# Side-chain changes in a minibinder against an integrase DNA-binding domain-containing protein

Target sequence: MKLNARQVETAKPKDKVYKLADGGGLYLEVSAKGSKYWCMKYRRPTDKKEDRLAFGVWPVITFAQARAKRDEAKKLISQGIDPQAEQKEAQSENSGAYKFETIAREWHANNK

Starting binder sequence: STKALVDREMEAFGKRIWNKIKGLPYDKALKYLQDVSGNFLRGIRNLFKEDDEKADGEDSEKQKKKRENMKNYMIDAYADMLVKLLEKISQ

Structure prediction before any mutation:
Amino acid sequence: MKLNARQVETAKPKDKVYKLADGGGLYLEVSAKGSKYWCMKYRRPTDKKEDRLAFGVWPVITFAQARAKRDEAKKLISQGIDPQAEQKEAQSENSGAYKFETIAREWHANNK
Amino acid sequence: STKALVDREMEAFGKRIWNKIKGLPYDKALKYLQDVSGNFLRGIRNLFKEDDEKADGEDSEKQKKKRENMKNYMIDAYADMLVKLLEKISQ
């Protein structure tokens, strides 16, 4: 059964992160704090291993945009192209994730 | 604490984004936020995916849960920051 916009808007947090599927591998992940973000489950055409794409945070990425991104990814997969590689590195400068790598590693070092 | 460091760095990141978009037309500011939304989420998920893959495979269930909790904390802080920026450009 496909999601509709009301289900996305009204989805409530639960004790654990959970998923609401829209089909074709697209799902909305709902965090315990109530954050909602779009992901897509797929198999890499190169090695057949399962992987996941992250499309972005609802409602910054709209429902229609998430579906368009899924369709785009499915087209690439059908052509033998891993969509993860296509997304690769517009992100390197703008993601900010490298700063959080240091924080995560310091957290592990303080593991007690 | 590490969560406090995440909060401070996320606030700083949000200020940098705001400075990039505060003078832009709504459509361009929205496009920038949409691009950042996907890029950062991908970056965080990949960072913790690499950590798990580099582990010896002998990590305790407790350590795996701690990593998952920190990943979720970072994603939640990021999502909150972006939704607030979306609200600001919508005013």

The target is an integrase DNA-binding domain-containing protein from Enterobacterales, and the binder has 91 residues in three helices. The site spans a helical surface bearing target Phe100, Ala104, Trp107 and His108, and a region of strands and loops bearing target Ser31, Ser35, Tyr37, Ala54, Val57 and Val60.

All structures, and the effect of every change, are inferred from computation rather than measured. Each candidate is made from and compared with the parent, meaning the best design up to that point.

## Methionine in place of Asp51

With methionine in place of binder Asp51, predicted affinity moves sharply downward. The aspartate, in helix 2, forms a salt bridge with target Arg105, which methionine cannot do. The candidate has no reliable bound model, however, so the drop cannot be assigned to that loss. The starting design remains the parent.

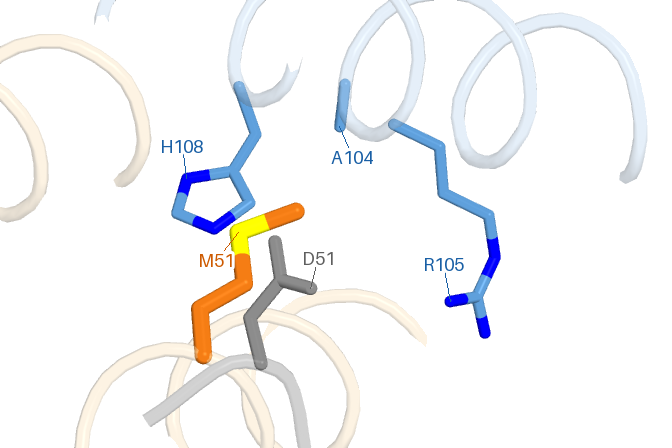
Methionine (orange) in place of binder Asp51 (gray), with target Ala104, Arg105 and His108 in blue. These views use one predicted model apiece and draw its polar contacts as dashes; only those that persist from model to model count as bonds in the text.

## Arginine in place of Leu82

For the binder carrying arginine in place of Leu82, modelled association is strongly disfavored relative to the parent. The leucine, in helix 3, grazes target Val57 and Val60. The candidate cannot be placed with confidence, but a long, charged side chain plausibly suits this nonpolar patch poorly. Leucine stays.

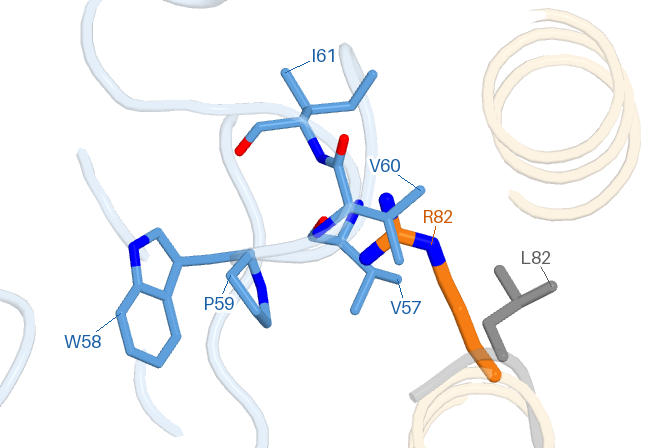
Arginine in place of binder Leu82, overlaid on the parent's pose, with target Val57 through Ile61.

## Aspartate in place of Gly38

Predicted affinity is compromised by aspartate in place of binder Gly38. The glycine, in helix 2, lies just within reach of target Ala54, Phe55 and Gly56. Aspartate gains a salt bridge with target Lys69, yet crowding a carboxylate against the strand, away from water, may cost more than the pairing returns. The change is dropped.

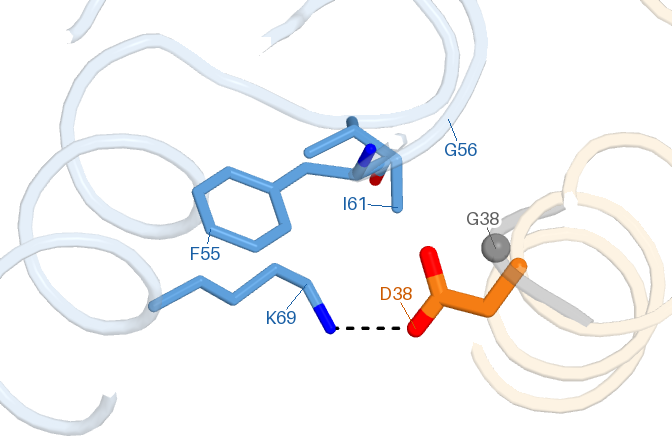
Aspartate in place of binder Gly38, with target Phe55, Gly56, Ile61 and Lys69.

## Asparagine in place of Arg42

With asparagine installed in place of its Arg42, the design is expected to be a superior binder. Both side chains, in helix 2, rest against target Ala54 and hydrogen-bond to its backbone and to target Gln87. Asparagine may make these contacts with less flexibility to lose.

Elsewhere, binder Phe13, Asn46 and Phe48 gain contacts with target Phe100, Gln84 and Trp107, respectively, while some packing against target Val60 and Gly96 is lost. This candidate becomes the parent.

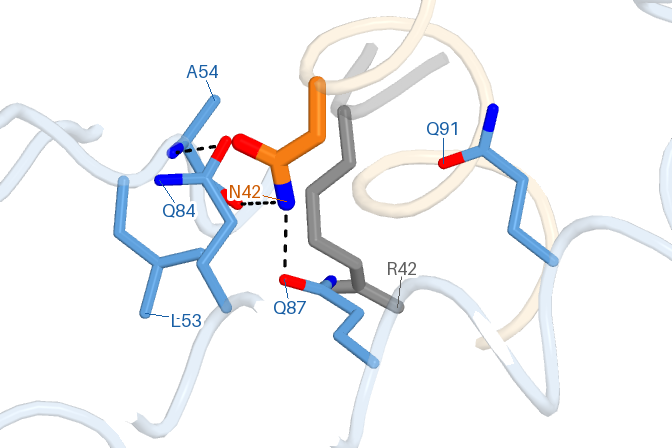
Asparagine in place of binder Arg42, with target Leu53, Ala54, Gln84, Gln87 and Gln91.

## Lysine in place of Asp76

Lysine in place of binder Asp76 is predicted to weaken binding greatly. From helix 3, the aspartate hydrogen-bonds to target Ser31 and Ser35 and lies against target Lys33. No dependable complex emerges for lysine, whose side chain cannot accept those bonds and would probably repel Lys33. Aspartate is retained.

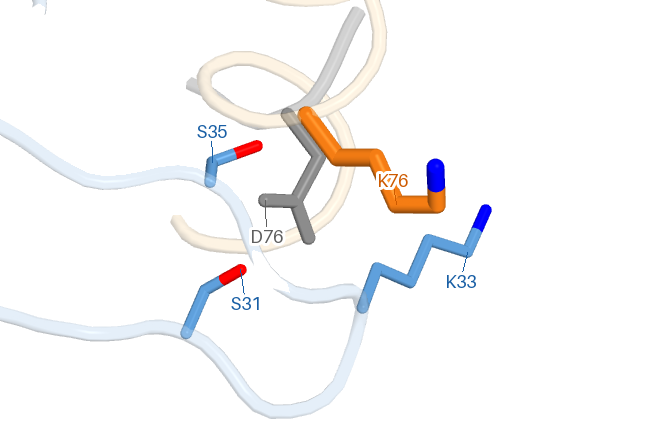
Lysine in place of binder Asp76, overlaid on the parent's pose, with target Ser31, Lys33 and Ser35.

## Proline in place of Asp76

In silico, proline in place of binder Asp76 should lower affinity substantially. Proline still touches target Lys33, but the hydrogen bonds to target Ser31 and Ser35 disappear, and it may also distort the helix. Together with the lysine result, this suggests that the site needs a hydrogen-bond acceptor. The parent stands.

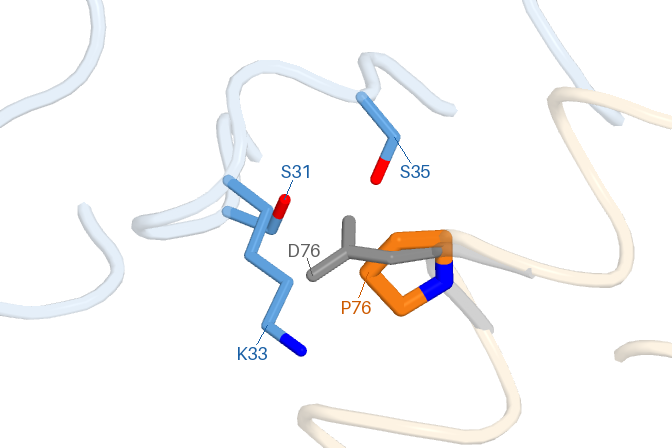
Proline in place of binder Asp76, with target Ser31, Lys33 and Ser35.

## Valine in place of Leu41 and Ile75, arginine in place of Glu68

With valine in place of binder Leu41 and Ile75, and arginine in place of Glu68, computed affinity moves downward. Leu41, in helix 2, spans target Tyr37, Ala54 and Gly56, whereas the shorter valine reaches only Ala54. In helix 3, Val75 still meets target Tyr37, and Arg68 finds no stable partner where glutamate brushes target Val17. Reduced packing at position 41 is a plausible cause, though it is not tested alone. None of the changes is kept.

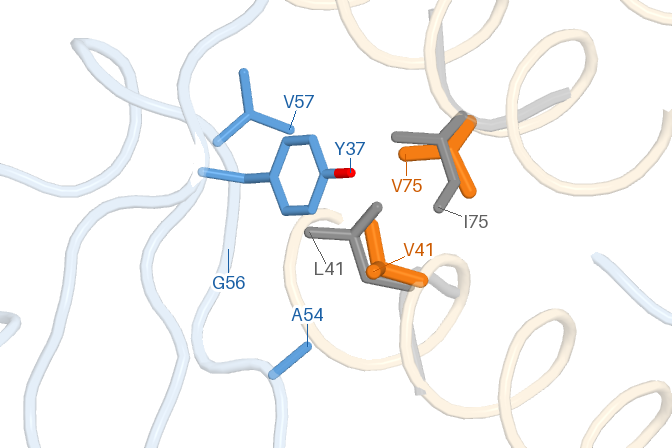
Valine in place of binder Leu41 and Ile75, with target Tyr37, Ala54, Gly56 and Val57.

## Threonine in place of Asp51

For the binder carrying threonine in place of Asp51, predicted association is on par with the parent. In this parent, the aspartate touches and hydrogen-bonds to target His108. Threonine keeps only the packing, which suggests that neither the bond nor the negative charge is essential. The change is not adopted.

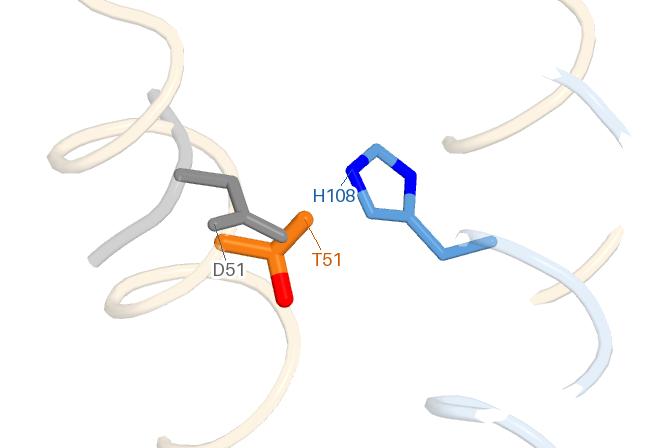
Threonine in place of binder Asp51, with target His108.

## Glutamate in place of Asn46

Predicted affinity is essentially unaltered by glutamate in place of binder Asn46. This helix 2 position trades a hydrogen bond with target Gln84 for glancing contact with Gln84 and Lys88, and binder Arg45 loses its salt bridge to target Glu29. Neither loss appears decisive here, and the parent is kept.

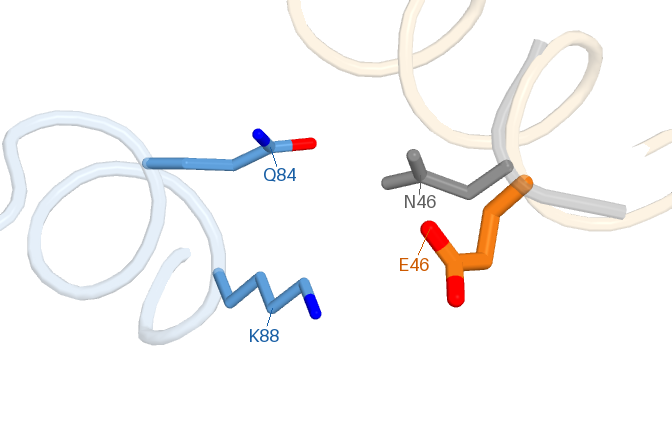
Glutamate in place of binder Asn46, with target Gln84 and Lys88.

## Methionine in place of Leu82

With methionine in place of its Leu82, the design is expected to be an equivalent binder. Leucine now rests on target Val57, whereas methionine leans toward target Val60. One hydrophobic contact apparently compensates for the other, and the parent is unchanged.

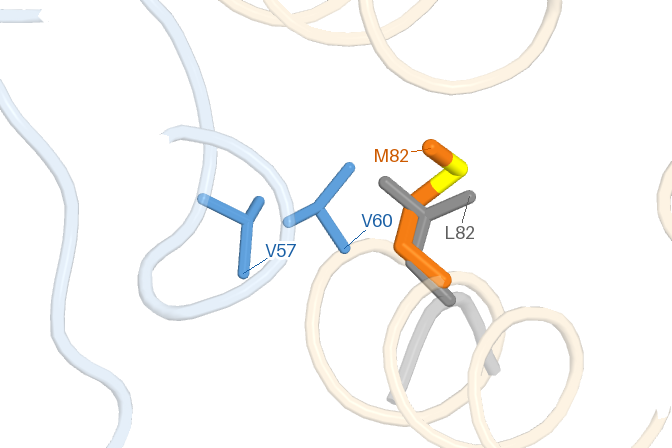
Methionine in place of binder Leu82, with target Val57 and Val60.

## Isoleucine in place of Leu82

Isoleucine in place of binder Leu82 is predicted to leave binding about the same. Its contact also shifts from target Val57 to Val60. Set beside the arginine and methionine results, this implies that nonpolar character matters more here than exact shape. Leucine is carried forward.

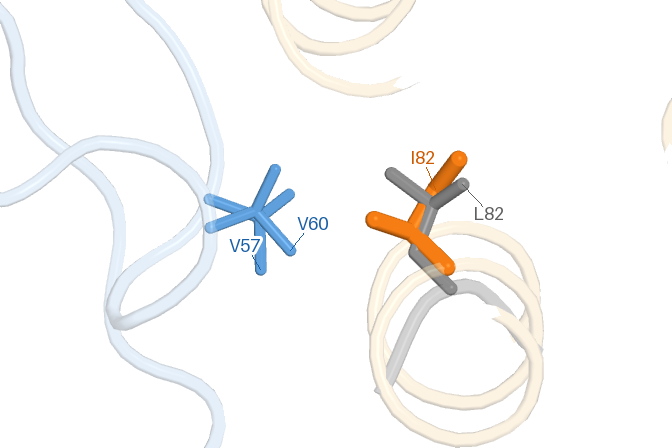
Isoleucine in place of binder Leu82, with target Val57 and Val60.

## Valine in place of Arg45, alanine in place of Lys49, arginine in place of Leu82

In silico, valine, alanine and arginine in place of binder Arg45, Lys49 and Leu82, respectively, should lower affinity sharply. In helix 2 of the parent, Arg45 and Lys49 pair with the target's Glu29 and Asp51, although each also lies near a target arginine. The candidate has no trustworthy bound model. Because arginine at position 82 is very unfavorable alone in the earlier parent, the cost of removing the salt bridges cannot be judged. The set is discarded.

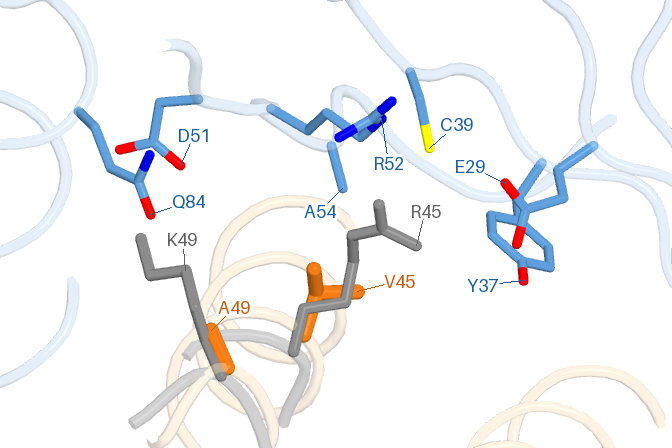
Valine and alanine in place of binder Arg45 and Lys49, overlaid on the parent's pose, with target residues including Glu29, Tyr37, Asp51 and Arg52.

## Phenylalanine in place of Asp51

Predicted affinity is improved by phenylalanine in place of binder Asp51. Where aspartate engages only target His108, the ring lies across Ala104, Arg105 and His108. Binder Leu47 and Glu50 also gain contacts with target Arg105, while binder Phe48 and Arg67 leave His108.

A broad, rigid ring probably covers this helical surface better. Hydrophobicity alone seems insufficient, given the poor result for methionine in the starting design. This candidate becomes the parent.

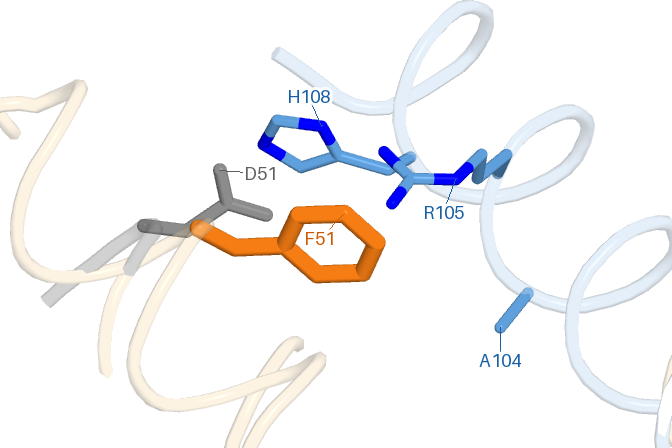
Phenylalanine in place of binder Asp51, with target Ala104, Arg105 and His108.

## Valine in place of Leu86

With valine in place of binder Leu86, computed affinity hardly moves. The leucine, late in helix 3, touches Pro59 and Val60 in a target loop, and valine keeps only Val60. The proline contact seems to contribute little. The parent is retained.

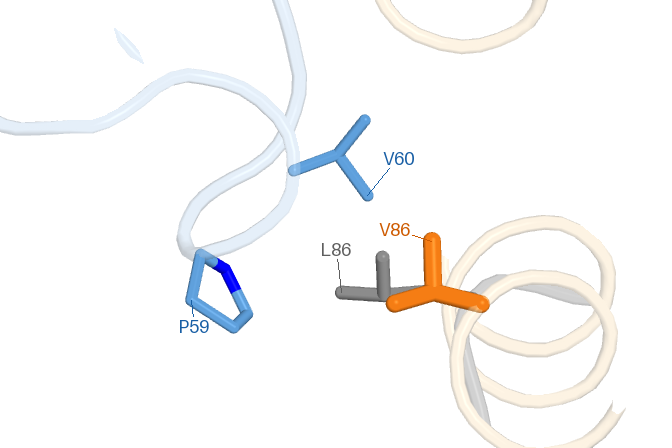
Valine in place of binder Leu86, with target Pro59 and Val60.

## Alanine in place of Gly38, lysine in place of Leu47, phenylalanine in place of Tyr78

For the binder carrying alanine, lysine and phenylalanine in place of Gly38, Leu47 and Tyr78, respectively, modelled association is favored over the parent. Ala38, like glycine, only skims the target strand, and Phe78 in helix 3 preserves the ring contact with target Val57. Lys47, in helix 2, still lies against target Glu101 but brings a positive charge near target Arg105, which loses its salt bridge with binder Glu50. Binder Ile44 gains packing against target Phe100 and Glu101.

Alanine may stabilize helix 2, but the contacts give no clear explanation, and no single change can be credited. All three enter the new parent.

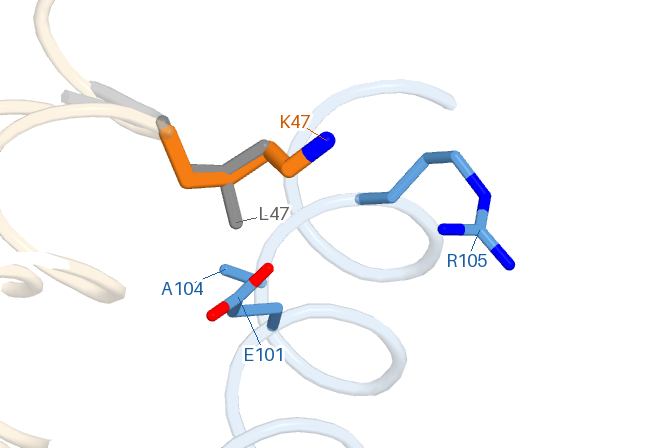
Lysine in place of binder Leu47, with target Glu101, Ala104 and Arg105.

## Lysine in place of Phe48

Predicted affinity is compromised by lysine in place of binder Phe48. The ring, in helix 2, sits against target Ala104 and Trp107. Lysine contacts target Phe100 instead, and binder Glu9 loses its packing along the same target helix. A flexible, charged side chain is probably a poor cover for this nonpolar surface. Phenylalanine stays.

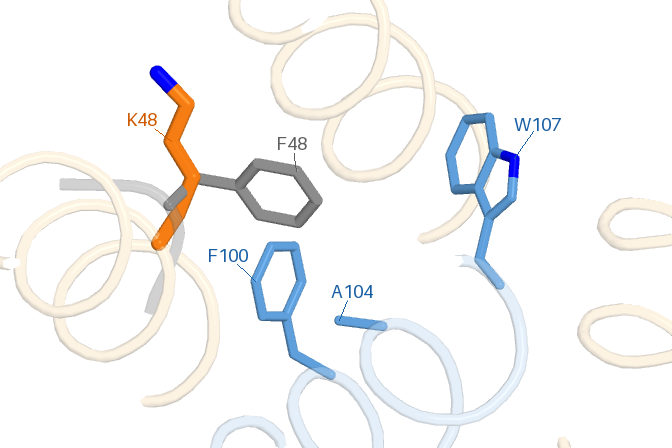
Lysine in place of binder Phe48, with target Phe100, Ala104 and Trp107.

## Leucine in place of Phe13, lysine in place of Gly43, aspartate in place of Asn46

With leucine, lysine and aspartate in place of its Phe13, Gly43 and Asn46, respectively, the design is expected to be an equivalent binder. In helix 1, Leu13 only grazes target Gly96 and Phe100, which phenylalanine contacts more fully. In helix 2, Lys43 adds packing against target Ala97 and Glu101, and Asp46 forms a salt bridge with target Lys88. Gains and losses may cancel, or each may be small. The set is not carried forward.

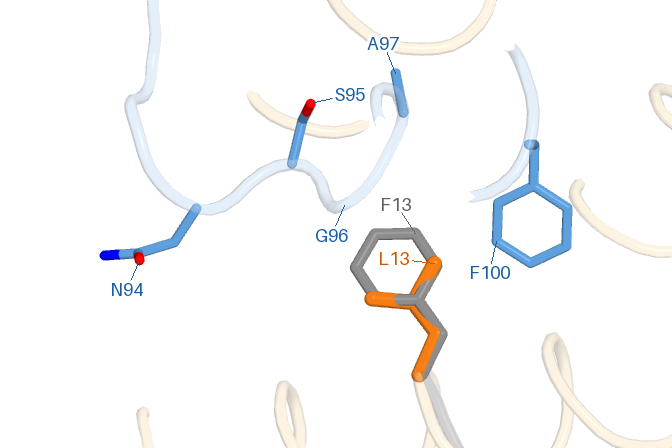
Leucine in place of binder Phe13, with target Asn94 through Ala97 and Phe100.

## Alanine in place of Asn69

Alanine in place of binder Asn69 is predicted to leave binding essentially unchanged. Neither side chain makes lasting contact with the target from this helix 3 position, which is consistent with the result. The parent stands.

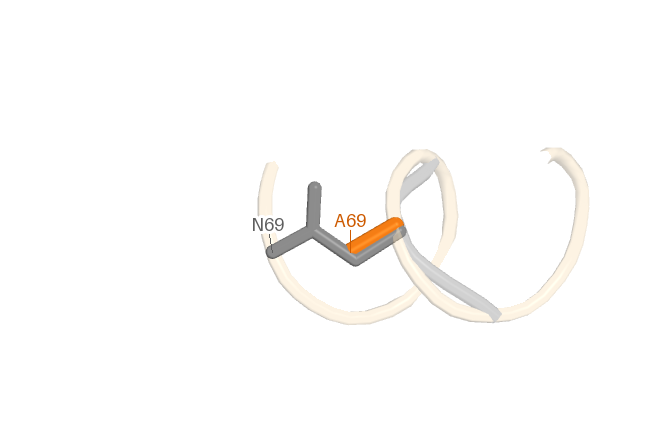
Alanine in place of binder Asn69, with no target residue close enough to be drawn.

## The resulting design and the target's preferences

The best design overall carries alanine in place of Gly38, asparagine in place of Arg42, lysine in place of Leu47, and phenylalanine in place of both Asp51 and Tyr78. It ranks far above the start in predicted binding, and its interface is modelled with confidence.

Final binder sequence: STKALVDREMEAFGKRIWNKIKGLPYDKALKYLQDVSANFLNGIRNKFKEFDEKADGEDSEKQKKKRENMKNYMIDAFADMLVKLLEKISQ

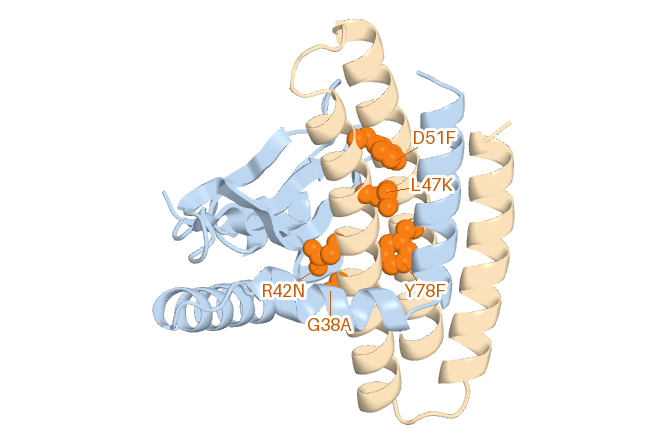
The whole final complex, with the target pale blue, the binder pale orange and the side chains that differ from the start as orange spheres.

Along the target helix from Phe100 to His108, the predictions favor aromatic cover from binder positions 48 and 51. Binder Phe13, Phe40, Ile44 and Met74 extend that nonpolar face, although none is tested alone.

On the target's strands and loops, the predictions favor aspartate at binder position 76 to accept hydrogen bonds from target Ser31 and Ser35, and a compact amide at 42 against the backbone of target Ala54. They also favor a nonpolar side chain at 82 beside target Val57 and Val60 and, less certainly, the full reach of leucine at 41. Binder Ala38, Lys47 and Phe78 are supported only as a group, while positions 46, 69 and 86 tolerate the changes tried.

The predictions disfavor charge at binder positions facing nonpolar or close-fitting surfaces, as with aspartate at 38, lysine at 48 and arginine at 82, even where a new salt bridge forms. They also argue against lysine or proline at 76 and, for reasons the contacts do not reveal, methionine at 51.